Interviewer: A phenylalanine stands out on a strand of our target, UPF0225 protein OC25_20210, among lysines and leucines.

The target sequence is: MNISNCPCGSGLLYQNCCKPYHLKQQTAPTAEALMRSRYSAFVVQDGDYLVETTHSSKRKGNSKDAYLKSAKNTKWLKLEIVGSTFDTVEFKAYYLNKKFQTEVLHEKSNFRLEAGKWYYVDGEFYS

The starting minibinder, 65 residues long, is: SLQEFMDMIWDKLLENVVSPQEAIEMVEKEKKEHPEYKKELDKFKKSLKVMKKLVDEEEARKSNQ

Predicted complex (target, then binder):
Amino acid sequence: MNISNCPCGSGLLYQNCCKPYHLKQQTAPTAEALMRSRYSAFVVQDGDYLVETTHSSKRKGNSKDAYLKSAKNTKWLKLEIVGSTFDTVEFKAYYLNKKFQTEVLHEKSNFRLEAGKWYYVDGEFYS
Amino acid sequence: SLQEFMDMIWDKLLENVVSPQEAIEMVEKEKKEHPEYKKELDKFKKSLKVMKKLVDEEEARKSNQ
Repeated sequence: MNISNCPCGSGLLYQNCCKPYHLKQQTAPTAEALMRSRYSAFVVQDGDYLVETTHSSKRKGNSKDAYLKSAKNTKWLKLEIVGSTFDTVEFKAYYLNKKFQTEVLHEKSNFRLEAGKWYYVDGEFYS
Repeated sequence: SLQEFMDMIWDKLLENVVSPQEAIEMVEKEKKEHPEYKKELDKFKKSLKVMKKLVDEEEARKSNQ
């Protein structure tokens, strides 16, 4: 693993930022922390974490294989948090597709807190 | 084939086995050995330079913390 700085752009080392979440040593305390940890999980291709942090009502369309396929076709470059509320995060994620074209994923993601754990539900896309 | 070369570079970049600069150097070597691919490899190199710029900018941002 060639990752030393956390991919989420916090400025912390991966081992001191998102790795404890991926290892299930801690749960993300906020929607933004969950969002950052899921972004990092795409970078490190942690499909189990992505499934486990997807709200159960949405897992049918978001299998481990689907998450891993997406992760393998996307080279994430930069994450920018536009803003957040208690249960939403608006962000821009910059990436290269397999045709080496630069793209921006601009999404406002919805999260749900259930039994003390945050889950990703769905998102709205901006052009 | 050209596509097999480009797929190999993608996989290496995705896995962080090579840097964008190293990928650019591999493309230059491939151009010398396969001049018939010059046009497509120059286009591919342009995309790799965009990637390098973005990676370098993020590294510079982190070093200012």

How do they meet?

Designer: All structures and binding effects here are predictions, and none of these binders has been made or tested. The binder uses mainly its first and third helices, which lie against the target around that phenylalanine, F100, and around K75. Each step changes the binder and is compared with the reference, the best design so far.

Interviewer: Begin with W10F, in the first helix. The tryptophan hydrogen-bonds to the backbone of target K72 and rests against N73, T74, K75, N97, K98 and F100. Which way does affinity shift?

Designer: Upward; predicted affinity rises sharply, and this becomes the reference. Phenylalanine gives up the hydrogen bond but keeps the packing, while binder M6 and I9 now reach target F100. The smaller ring may let the helix settle more closely.

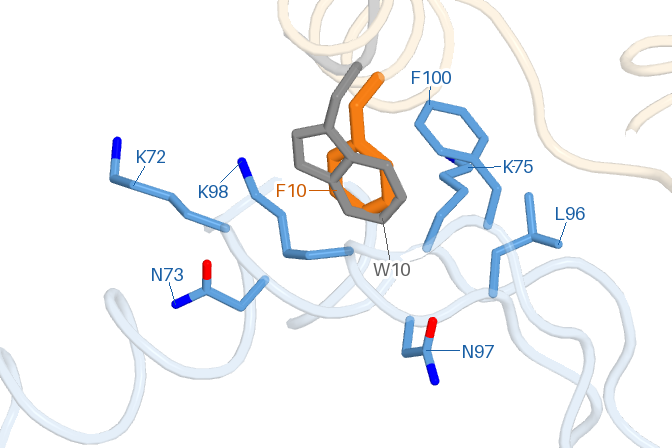
W10F near target K72, K75 and F100, with the old side chain gray, the new one orange and target residues blue. These views use one predicted model apiece and draw its polar contacts as dashes; the text follows the consensus of the predictions, so the two can differ.

Interviewer: Binder L14 touches target K72 and K75, and V18, in the following loop, touches target I3 and P7. Good or bad for binding: L14F with V18I?

Designer: Very bad, by prediction. No reliable bound arrangement emerges, so I cannot describe new contacts or divide the blame.

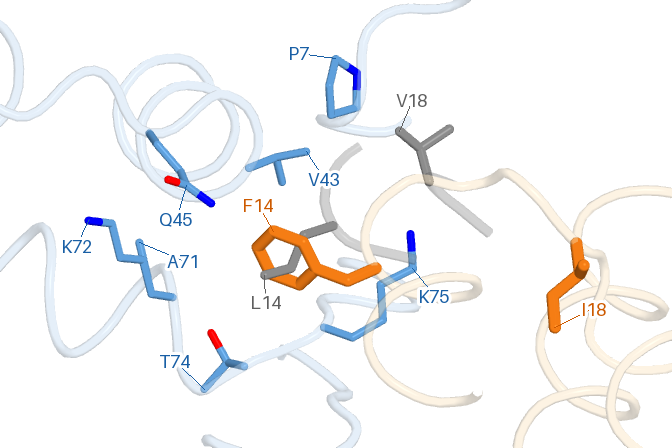
L14F and V18I, with target P7, Q45, K72 and K75.

Interviewer: Binder E15 only grazes target M1, N2 and I3, while V55, in the third helix, sits against target K78 and Y94. How does E15D with V55E alter recognition?

Designer: Modelled recognition worsens greatly. The binder shifts, with D15 just brushing target Q45 and E55 finding no lasting partner. Trading valine's packing for a charge may be costly, though either change could be responsible.

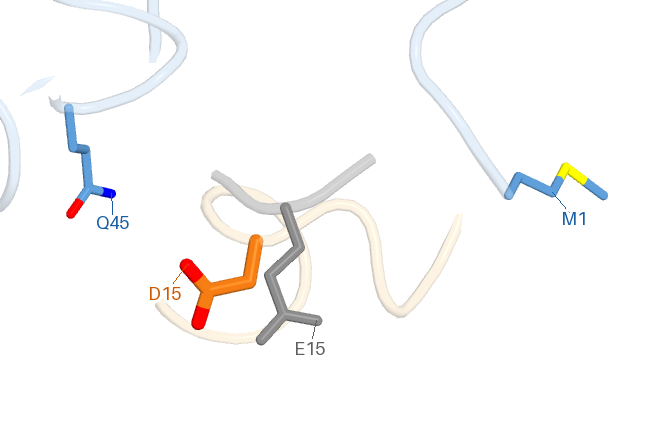
E15D beside target M1 and Q45.

Interviewer: L14W puts a larger side chain where leucine meets target K72 and K75. Does affinity go up or down?

Designer: Down, and the predicted drop is large. Tryptophan adds target Q45 and A71 and a backbone hydrogen bond with K75, but binder F10 loses target N73 and T74. The bulk seems to unseat that neighbouring ring.

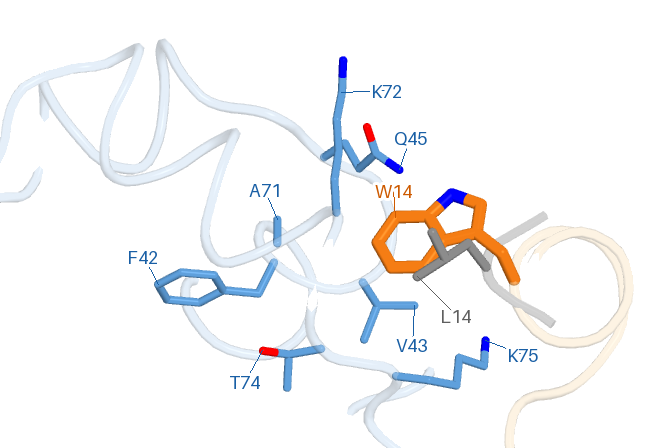
L14W among target Q45, A71, K72 and K75.

Interviewer: Binder P20, in the second helix, leans on target L77. Is P20I good or bad for binding?

Designer: It is predicted to be very bad. Isoleucine keeps no steady hold on the target. Proline's rigid ring probably shapes the start of this helix as well as supplying the contact.

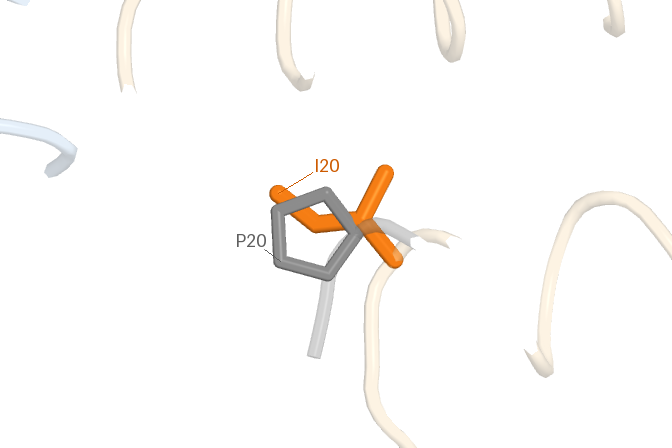
P20I, with the earlier binder superimposed and no target residue near enough to draw.

Interviewer: Binder I9, in the first helix, touches target F100. What does I9L do to recognition?

Designer: Predicted recognition improves, so I9L joins W10F in the reference. Leucine still meets target F100, and binder V17 gains contact with target K75. Leucine branches farther from the backbone, which generally suits a helix and may fit the ring better.

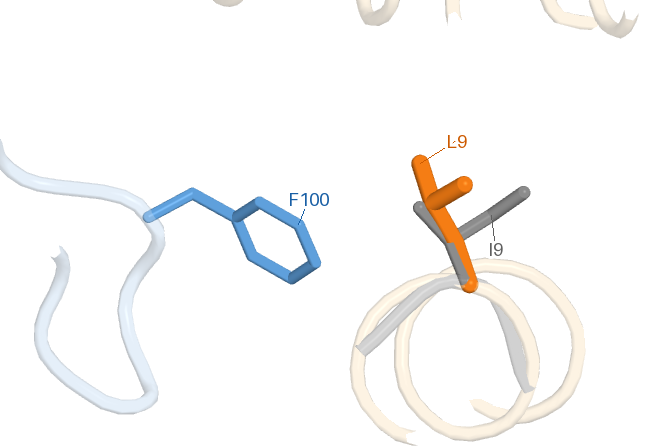
I9L next to target F100.

Interviewer: Now take L14F alone, replacing the leucine against target K72 and K75. Where does affinity move?

Designer: Steeply downward, in the prediction. Like tryptophan, phenylalanine adds target Q45, A71 and a backbone hydrogen bond with K75, while binder F10 again loses target N73 and T74. The extra contacts apparently come at the expense of more valuable ones.

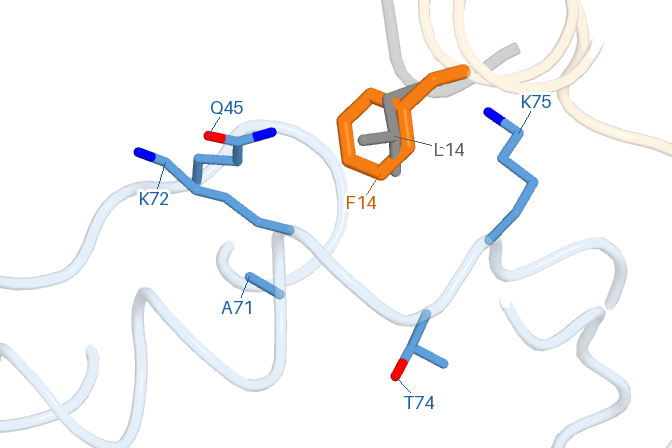
L14F with target Q45, A71, K72 and K75.

Interviewer: Binder V18 rests on target I3 and P7, and binder P20 on target L77. Good or bad: V18M with P20F?

Designer: Bad, by a wide computed margin. The new ring reaches target K75 and L77, but methionine has no stable contact. The binder moves, and its L13 and L14 stop packing against target K75. Either change may distort the turn between the helices.

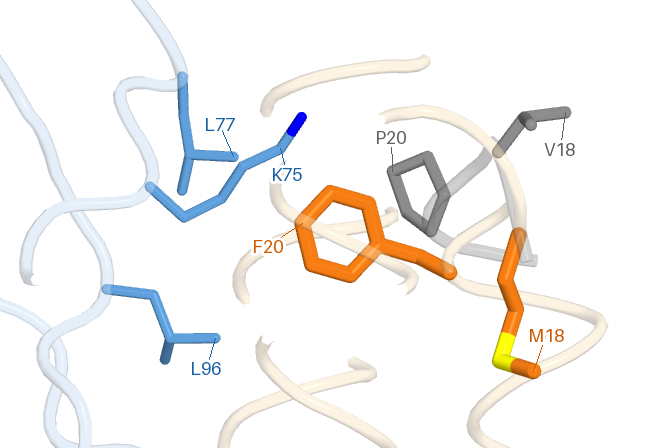
P20F and V18M near target K75, L77 and L96, with the earlier binder superimposed.

Interviewer: In the third helix, S47 skims target T102, and E58 lies against the like-charged target E80. How does S47P with E58H affect recognition?

Designer: It is expected to worsen severely, and no trustworthy pose emerges. Proline may break the helix, outweighing any relief of charge repulsion, but the two changes are not separated.

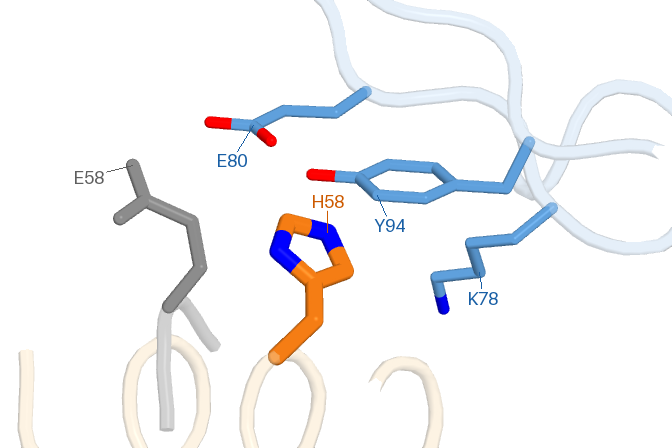
E58H near target K78, E80 and Y94.

Interviewer: L14T with V18L replaces the leucine on target K72 and K75 and the valine on target I3 and P7. Which direction does affinity take?

Designer: Downward; predicted affinity falls a long way. In a shifted pose, threonine touches target K75 and makes a backbone hydrogen bond with Q45, while binder L18 finds no regular partner. Lost nonpolar packing at either position could explain it.

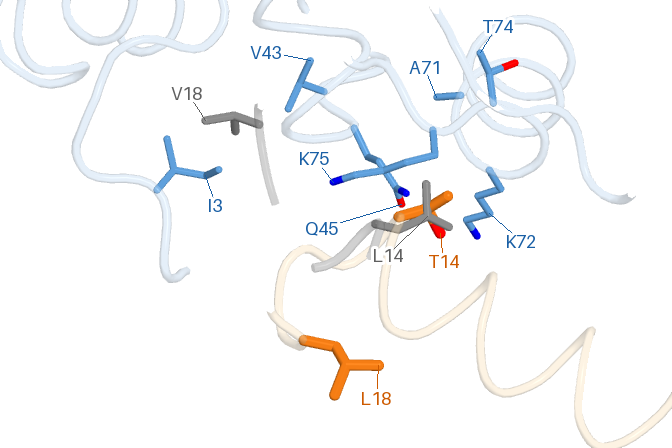
L14T and V18L with target I3, Q45, K72 and K75.

Interviewer: In the current reference, binder E15 forms a backbone-to-backbone hydrogen bond with target N2. Is E15I good or bad?

Designer: Very bad for predicted binding. That bond disappears, the pose changes, and binder L9 leaves target F100. Since the bond uses the backbone, the effect is probably indirect, perhaps because isoleucine sits poorly at this helix end.

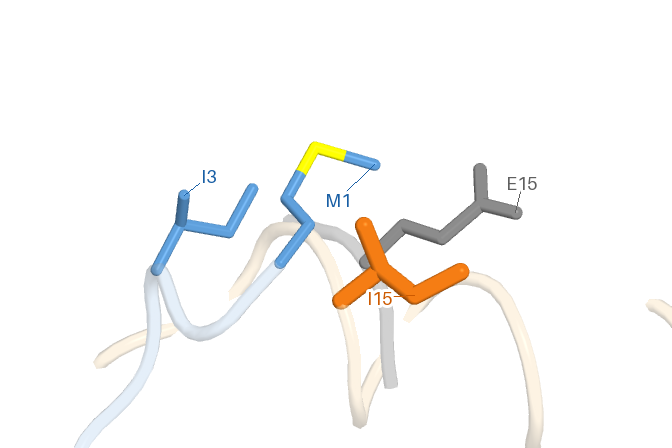
E15I near target M1 and I3, with the earlier binder superimposed.

Interviewer: Binder F10 nestles among target N73, T74, K75, N97, K98 and F100. With L9 present, how does F10W alter recognition?

Designer: Modelled recognition gets much worse. Tryptophan regains its hydrogen bond to the target K72 backbone and adds L96, but the binder shifts, and its L13 and L14 lose their packing on target K75. This reference seems to accommodate the smaller ring better.

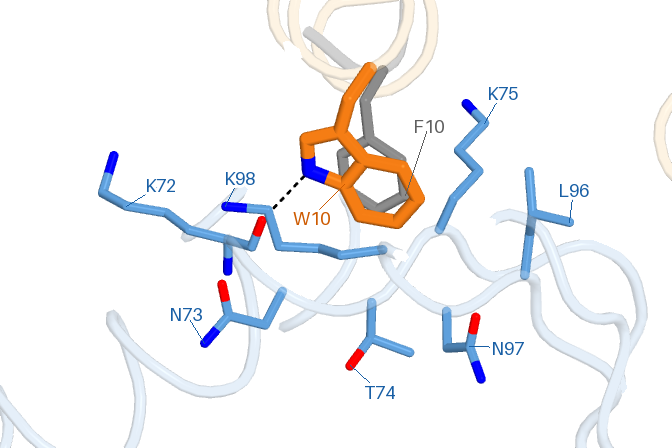
F10W among target K72, N73, K75, L96 and K98.

Interviewer: V18T puts a hydroxyl where the loop valine meets target I3 and P7. Which way does affinity go?

Designer: Neither way; predicted affinity is about the same, and the reference keeps valine. Threonine only brushes target M1, V43 and L77, suggesting that valine's contacts are dispensable, at least when its replacement has a similar shape.

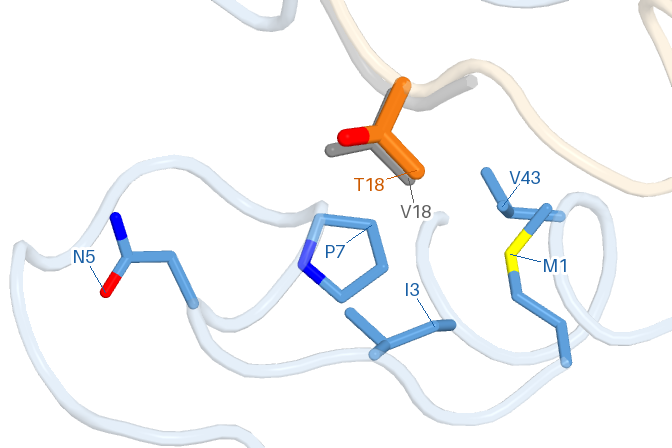
V18T with target M1, I3, P7 and V43.

Interviewer: Binder V55 lies against target K78 and Y94. Good or bad for binding: V55Y?

Designer: Bad, the prediction says. Tyrosine keeps target K78 but loses Y94, and binder E15 loses its bond to target N2. The long ring may fit this patch less well than compact valine.

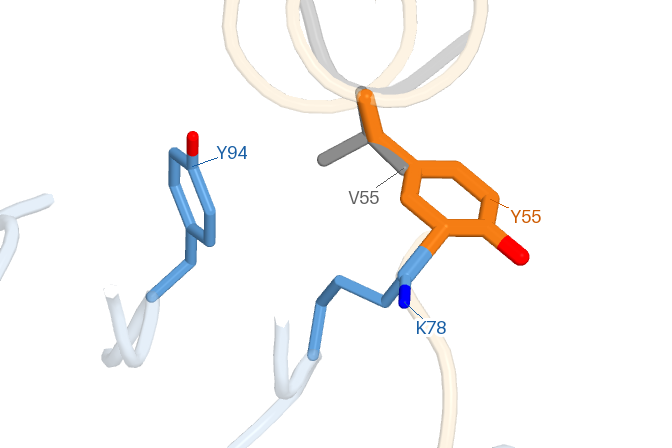
V55Y beside target K78 and Y94.

Interviewer: And V55L, at that same contact with target K78 and Y94? What happens to recognition?

Designer: It is predicted to worsen greatly. Leucine keeps both partners, yet binder E15 and V18 lose their hold on target N2, I3 and P7. Valine's shape may help position the whole binder, but the contacts don't explain why leucine fares worse than tyrosine.

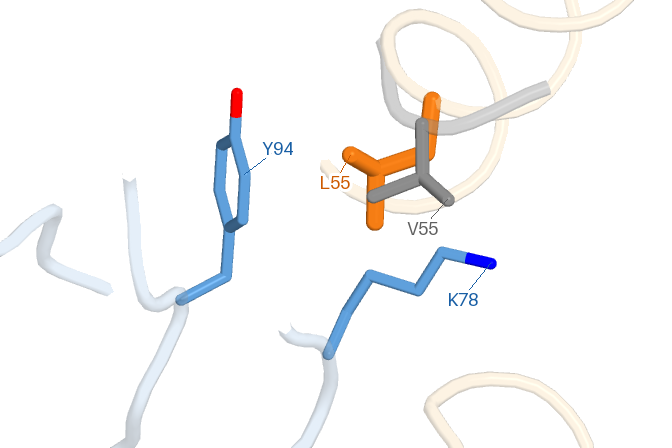
V55L beside target K78 and Y94.

Interviewer: L14H brings a polar ring to the leucine's place on target K72 and K75. Does affinity rise or fall?

Designer: Computed affinity falls sharply. Histidine hydrogen-bonds to the backbone of target A71, K72 and T74, but the binder moves, and its V17 loses a backbone hydrogen bond with target K75. As with the other replacements here, new bonds apparently cannot make up for leucine's fit.

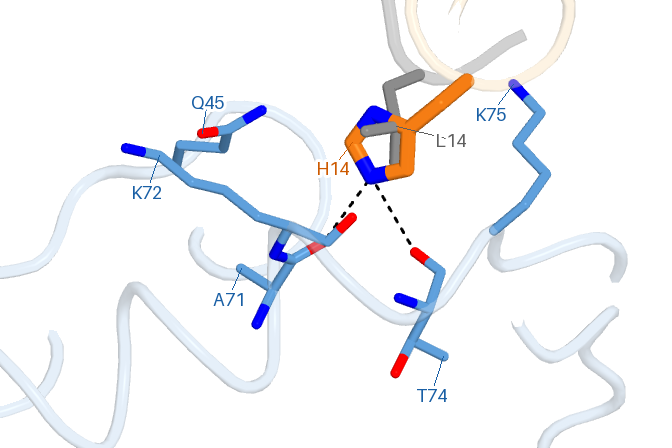
L14H with target A71, K72, T74 and K75.

Interviewer: In the third helix, F44 touches target L96 and F100, and V55 touches target K78 and Y94. Is F44D with V55D good or bad?

Designer: Bad for modelled binding. The pose shifts, the aspartate at 44 retains only target F100, and the one at 55 has no steady contact. Short, charged side chains probably cover these largely nonpolar surfaces poorly, though each one's share is unknown.

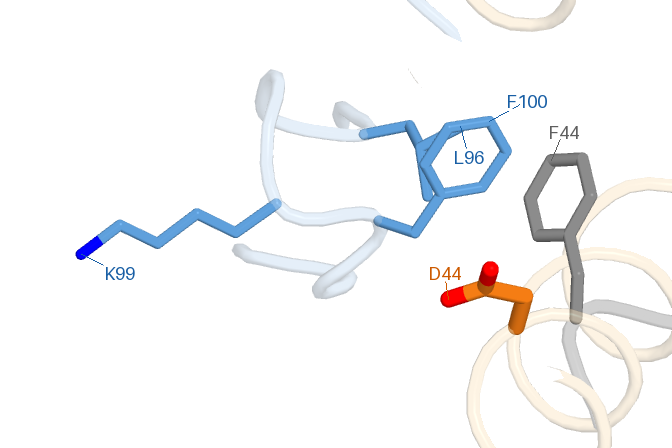
F44D near target L96, K99 and F100.

Interviewer: Along that helix, L54 has no steady target contact, while K62 forms a salt bridge with target E80 and a hydrogen bond to the target I81 backbone. How does L54I with K62L alter recognition?

Designer: Predicted recognition improves, and both changes enter the reference. The binder repositions, with I54 against target L77 and K78, and L62 against target N5 and G9. Binder N16 gains a hydrogen bond to target K75, and binder S47 one to the target F100 backbone. These gains seem to outweigh the lost salt bridge, but the credit belongs to the pair.

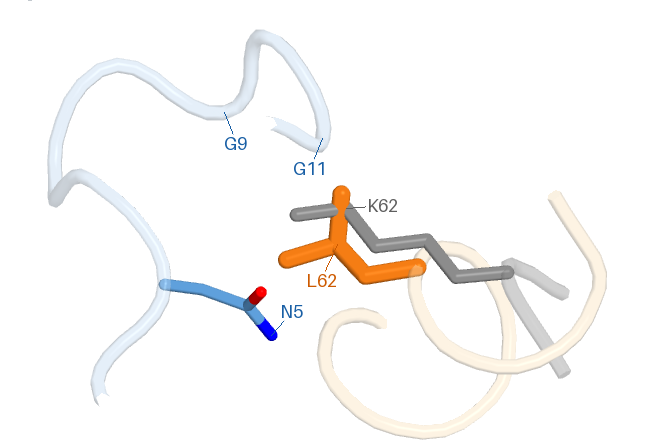
K62L near target N5, G9 and G11, with the earlier binder superimposed.

Interviewer: Binder F10 now touches target L96 along with its earlier partners. In which direction does F10W shift affinity here?

Designer: Neither; expected affinity is about unchanged, so phenylalanine stays. Tryptophan keeps those partners and bonds to the target K72 backbone, while binder L13 gains target F100 and binder L62 loses target N5. This pose may have room for either ring.

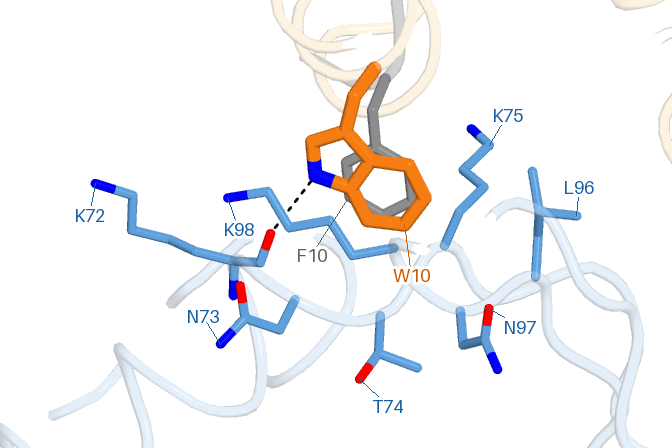
F10W with target K72, T74, K75, L96 and N97.

Interviewer: Which design comes out best overall?

Designer: The one carrying W10F, I9L, L54I and K62L. It has a confidently modelled interface and is predicted to bind far better than the start.

Its sequence is: SLQEFMDMLFDKLLENVVSPQEAIEMVEKEKKEHPEYKKELDKFKKSLKVMKKIVDEEEARLSNQ

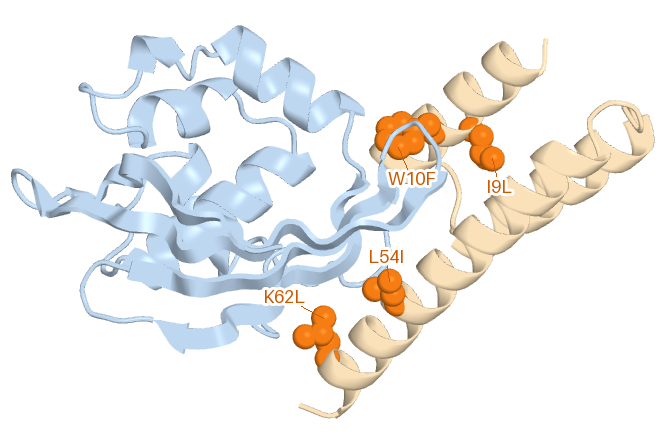
The final complex, with the target pale blue, the binder pale orange and side chains that differ from the start as orange spheres.

Interviewer: So what does this target want from a binder?

Designer: The predictions favor closely fitted nonpolar packing. Target F100 is surrounded by binder M6, L9, F10, F44, S47 and L48, with leucine preferred to isoleucine at 9. Binder position 10 suits an aromatic ring, and phenylalanine matches or far exceeds tryptophan, depending on the rest of the design. Binder M51, I54 and V55 cover target L77, and I54 is favored together with L62. Hydrogen bonds from binder L13 and N16 to target K75, and from binder S47 and R61 to the target backbone, complete the interface.

They also favor keeping the binder's leucine at 14, glutamate at 15, proline at 20 and valine at 55, while 18 tolerates threonine. They argue against rings at 14 and larger side chains at 55 and, less certainly because the changes come in pairs, against acids at 44 and 55 or proline within the third helix. Above all, a side chain that gains contacts of its own can still lower predicted affinity when its neighbours lose theirs.